The target is a YopX family protein from Muribaculum intestinale.

Target sequence: MRTIKFKGKRVKDGQWIYGNLADYSFSVLQNTINKKVIFSNIVSFATDNFGFVVNDCEVDPATVGQFTGLLDKNGNEIYEGDILLLNTTGLREHCIVEWNSEKAGWCISLKVAGKWTLGVRTLGAWMNEADFRIQGNRFDNPELLNEK

Starting binder sequence: SEIERYIRILERILARMQDPENRELIQEVIDMLREALEYYADDDPFARSARRNARILIFYFRNQ

Every structure and outcome here is a computational prediction, and none comes from an assay.

Q: If I to N at position 56 and F to Y at position 59 were the only differences from the starting binder, would predicted binding stay the same?

A: No, it would fall sharply. In the starting binder's third helix, I56 rests against target E93, L110 and V112, and F59 against target L86, L91 and W126. The variant has no reliable pose. Adding polar groups to this mostly greasy patch may be costly, but either replacement could be responsible.

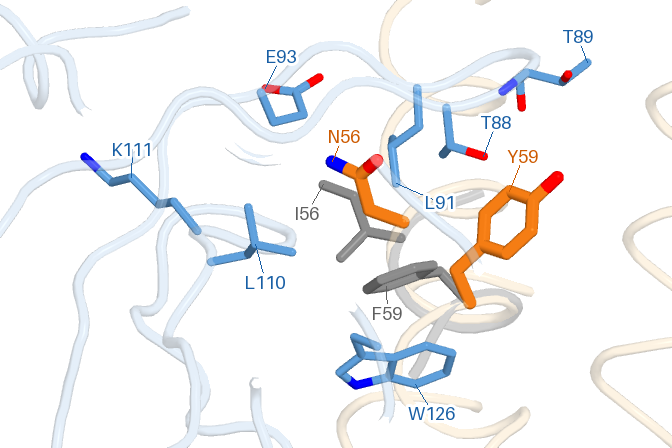
I56N and F59Y overlaid on the earlier pose near target L91, L110 and W126, with old side chains gray, new ones orange and target residues blue. Each close-up shows one of several predicted models, with close polar atoms joined by dashes; the text follows the consensus of the predictions, so the two can differ.

Q: Which label fits R to F at position 55 with F to N at position 59: beneficial, detrimental or neutral?

A: Strongly detrimental, by prediction. Binder R55 lies against target G90, and the model cannot place the variant with confidence. Asparagine probably covers too little of the surface under F59, though the new ring at 55 may also interfere.

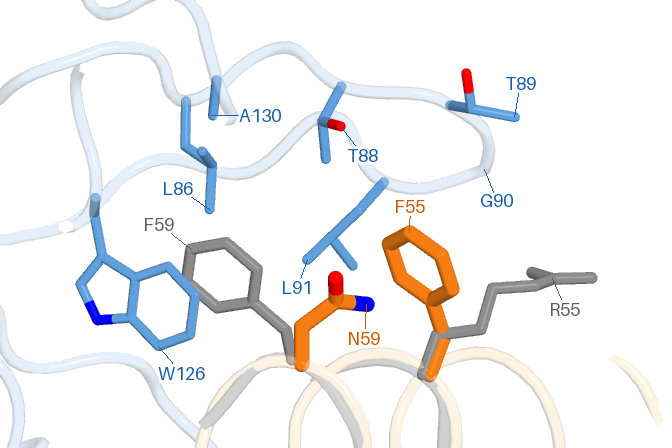
R55F and F59N overlaid on the earlier pose near target G90, L91 and W126.

Q: What does R to L at position 52 do to predicted affinity?

A: It raises it, and this variant becomes the running best. Leucine gives up arginine's salt bridge to target E93 but still touches that residue. Farther along the helix, binder F59 trades target L86 for E129 and gains a backbone hydrogen bond to target R121, while binder Y60 reaches target L118. The gain may come from this resettling.

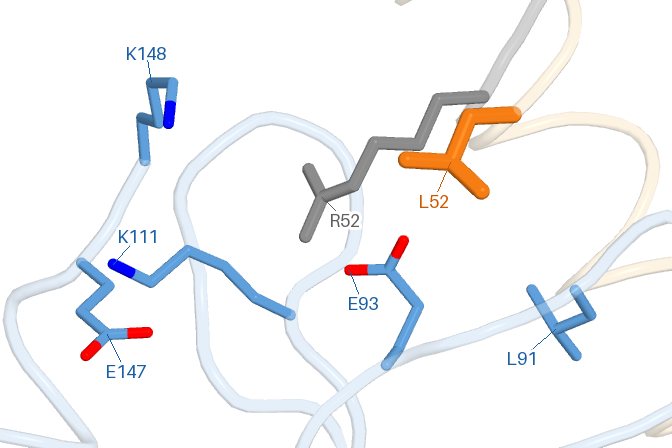
R52L near target L91, E93 and K111.

Q: Does Y to M at position 60 loosen the binder's predicted hold?

A: Yes, the modelled hold is reduced. Binder Y60 hydrogen-bonds to the backbone of target L110 and T117 and nestles against L110, L118, G119 and W126. Methionine touches only L110 and T117. It has neither the broad ring nor the hydroxyl, which likely explains the loss.

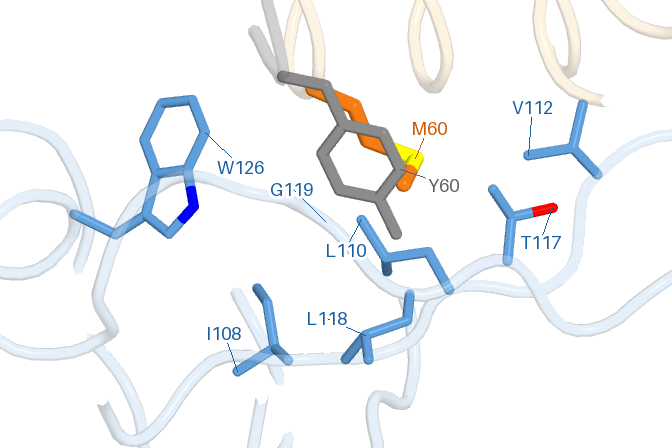
Y60M near target L110, T117 and W126.

Q: Does F to Q at position 59 leave predicted binding better or worse than the running best?

A: Far worse. Binder F59 sits among target T88, L91, W126 and E129, and with glutamine no dependable pose emerges. This lone replacement shows that the position matters, and suggests that a flexible amide is a poor substitute for a flat ring.

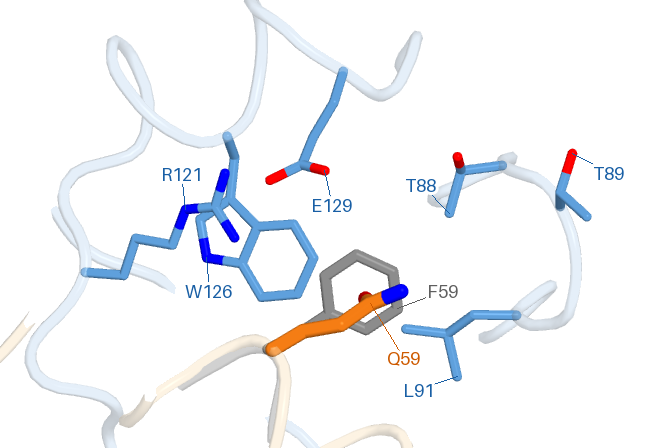
F59Q overlaid on the earlier pose near target T88, L91 and W126.

Q: What verdict would you give L to R at position 52 with F to Y at position 61?

A: Favourable; predicted binding goes up, and both enter the running best. Binder R52 restores the salt bridge to target E93, Y61 leans on target V120 as phenylalanine did, and binder R55 gains target L91. The design now differs from the start only at 61, so tyrosine appears helpful, although its contacts do not show why.

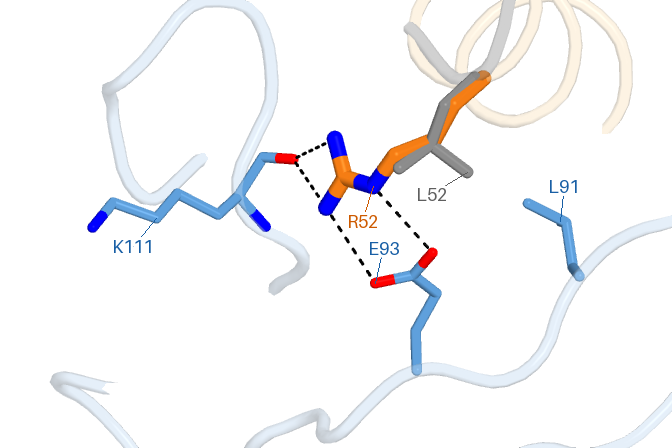
L52R near target L91, E93 and K111.

Q: If I to K at position 56 and Y to V at position 61 were the only differences from the running best, would predicted binding hold steady?

A: No, it would drop steeply. Binder I56 fits against target L91, L110 and V112. Lysine keeps L91, touches E93 and hydrogen-bonds to the K111 backbone, but leaves L110 and V112. Valine at 61 loses target V120. Both replacements give up hydrophobic contact, so both may contribute.

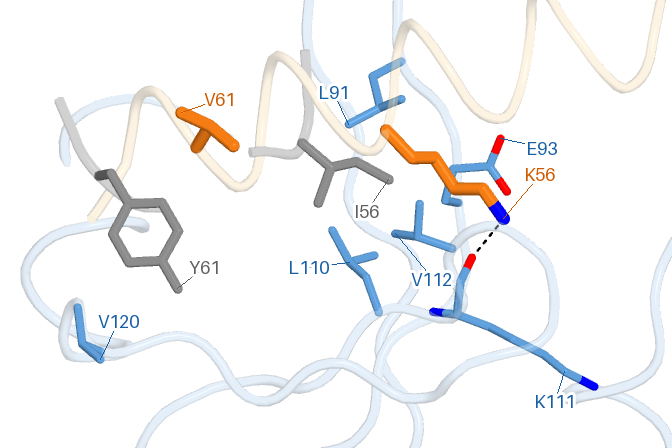
I56K and Y61V near target L110, V112 and V120.

Q: Is I to M at position 56 with F to Y at position 59 beneficial, detrimental or neutral?

A: Highly detrimental in the prediction, with no trustworthy pose. Methionine keeps 56 greasy beside target L110 and V112 but changes its shape, while tyrosine adds a hydroxyl near target L91 and W126. Tyrosine at 59 may be too long, but both variants carrying it also alter 56.

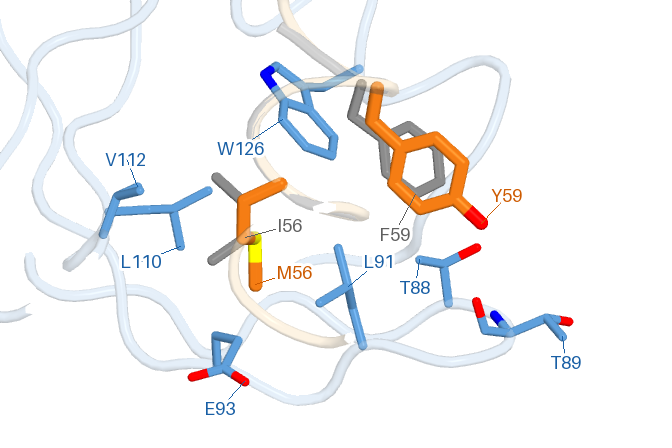
I56M and F59Y overlaid on the earlier pose near target L91, V112 and W126.

Q: How do N to F at position 53 and F to Q at position 59 affect predicted affinity?

A: They lower it greatly, leaving the pose uncertain. Binder N53 touches target V112 and hydrogen-bonds to the A113 backbone, a bond phenylalanine's side chain cannot make. Glutamine at 59 is already very damaging alone, so this says little about 53.

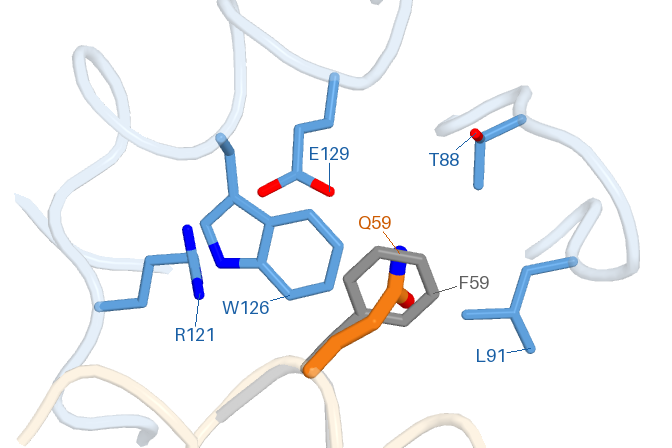
F59Q overlaid on the earlier pose near target L91, R121 and W126.

Q: Do F to P at position 59 and Q to N at position 64 reduce the predicted grip?

A: Yes, the modelled grip is far weaker, and no convincing pose is found. Proline removes the ring beside target W126 and, lacking a backbone NH, may distort the helix. Shortening binder Q64, which touches target V120 from the tail, could add to the loss.

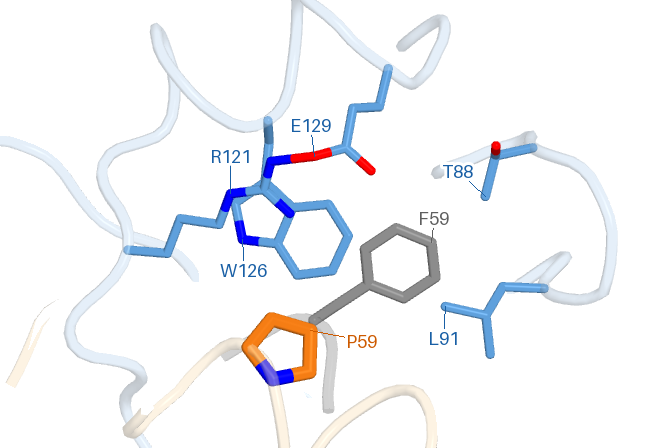
F59P near target L91, R121 and W126.

Q: With E to D at position 28 and R to E at position 62, is predicted binding better or worse?

A: Much worse. Binder E28, in the second helix, only grazes target A113. Binder R62, just past the third helix, forms a salt bridge to target E129 despite the nearby positive charge of target R121. Neither new residue keeps a steady contact, and binder F59 loses its bond to R121. The charge reversal is the likelier cause, though it is not tested alone.

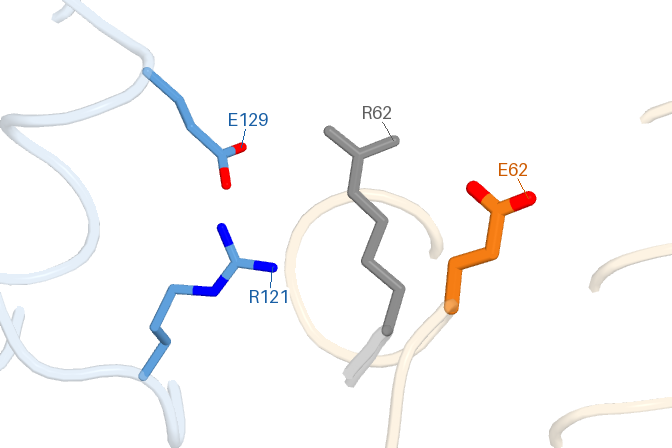
R62E near target R121 and E129.

Q: What is the verdict on R to A at position 55 with F to D at position 59?

A: Very unfavourable; predicted binding plunges and the pose is unresolved. Alanine is too short to copy binder R55, which touches target G90 and L91 and hydrogen-bonds to the G90 backbone. Aspartate replaces a ring with a negative charge near target E129. Either could be costly.

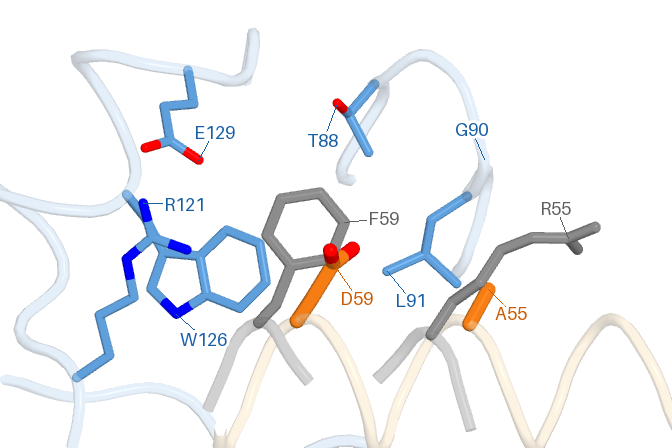
R55A and F59D near target G90, W126 and E129.

Q: If L to M at position 25 were the only change, would predicted binding remain the same?

A: No, it would decrease greatly. From the second helix, both side chains touch target V112 and T117, so local contacts do not explain it. Elsewhere, binder R55 loses target L91, F59 loses its bond to target R121, and Y60 loses target W126. Leucine may help seat the whole binder.

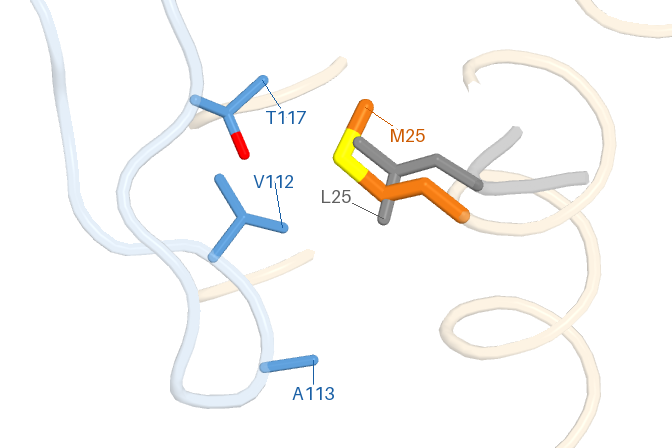
L25M near target V112, A113 and T117.

Q: Would you label N to Y at position 53 with Y to M at position 60 beneficial, detrimental or neutral?

A: Detrimental, as predicted by the model. Tyrosine at 53 touches target V112 and A113 but loses asparagine's hydrogen bond. Methionine again forfeits the bonds to the target L110 and T117 backbone. Since it hurts alone, the effect of 53 remains unclear.

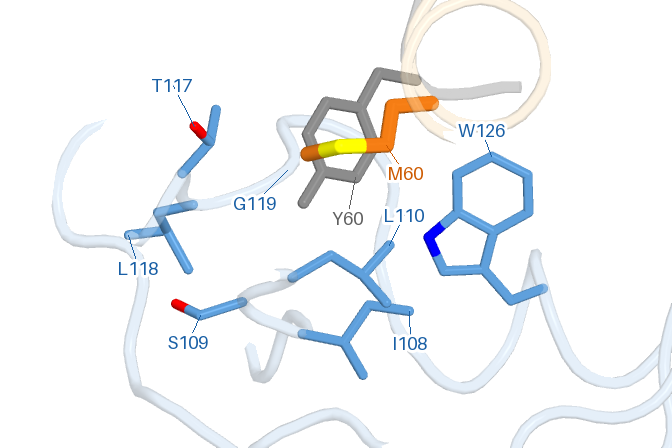
Y60M near target L110, T117 and G119.

Q: What do S to K at position 49 and Y to M at position 60 do to predicted affinity?

A: They lower it. Binder S49 has no lasting target contact, whereas lysine forms a salt bridge to target E147. Methionine touches target L110, T117 and W126 but lacks tyrosine's hydrogen bonds. The new charge pair apparently cannot make up for that.

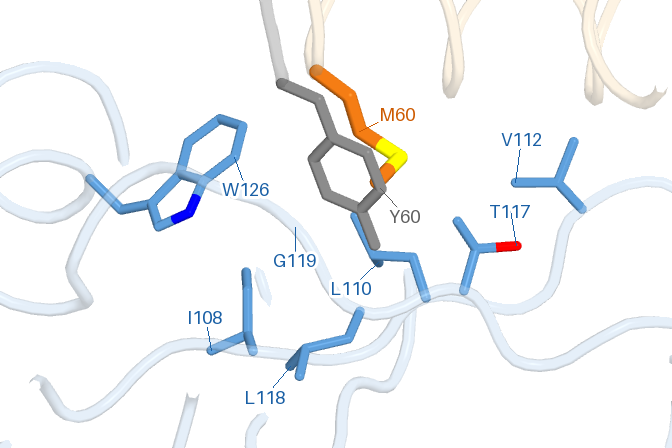
Y60M near target L110, T117 and W126.

Q: Do Y to L at position 60 and Q to N at position 64 weaken the predicted hold?

A: Yes, the computed hold is much weaker. Leucine keeps only target L110 and T117, with no hydrogen bonds, and asparagine at 64 merely brushes target V120 and R121. Their shares cannot be separated, but greasiness alone again seems insufficient at 60.

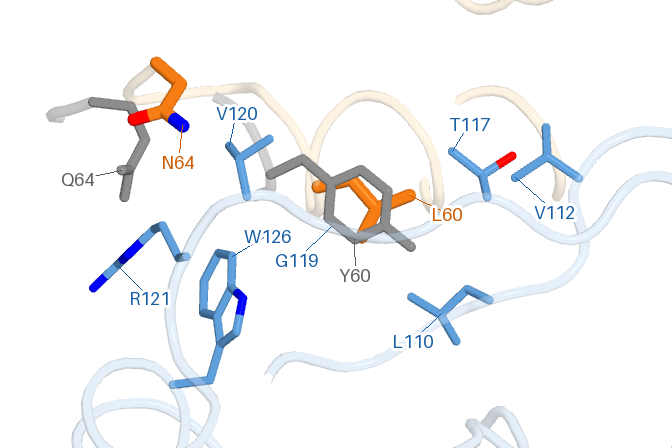
Y60L and Q64N near target L110, T117 and V120.

Q: Do F to H at position 59 and Q to W at position 64 leave predicted binding better or worse?

A: Better, and both are kept. Histidine no longer touches target T88 or E129, but stays against L91 and W126 and hydrogen-bonds to R121. Binder R62 now rests against target E129. Tryptophan at 64 only skims target V120. A compact ring that can hydrogen-bond plausibly suits 59, though neither replacement is tested alone.

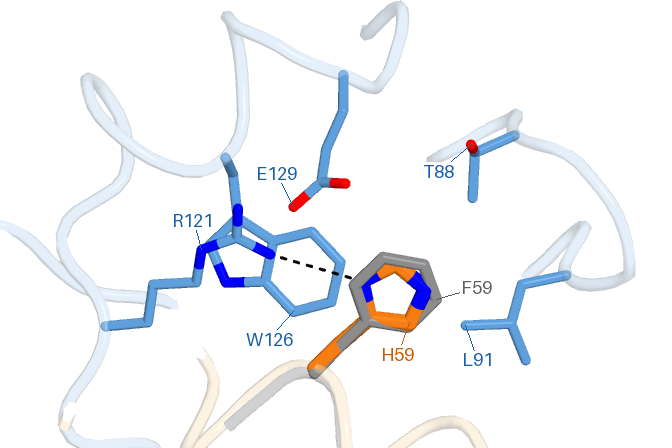
F59H near target L91, R121 and W126.

This variant is the overall best. It carries H59, Y61 and W64, has a confidently modelled interface, and is predicted to bind far better than the start.

Final binder sequence: SEIERYIRILERILARMQDPENRELIQEVIDMLREALEYYADDDPFARSARRNARILIHYYRNW

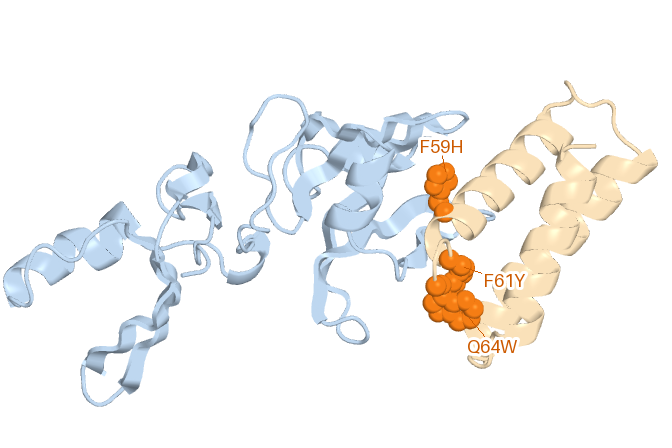
The final complex, with the target pale blue, the binder pale orange and side chains that differ from the start as orange spheres.

The predictions favour a binder whose third helix covers the target's hydrophobic patch at L91, L110, V112 and W126. The best-supported needs are a compact aromatic ring at binder position 59, histidine or phenylalanine, and tyrosine at 60 to bond with the target backbone. Leucine is preferred at 25 and tyrosine at 61, with isoleucine at 56 supported only by paired replacements.

Around that core, the favoured design keeps binder N53 and R55 for hydrogen bonds to the target backbone, and R62 opposite target E129. Position 52 accepts arginine or leucine. The predictions argue against non-aromatic residues at 59 or 60 and methionine at 25 and, less certainly, against tyrosine at 59, polar residues at 56, a small residue at 61 and a negative charge at 62.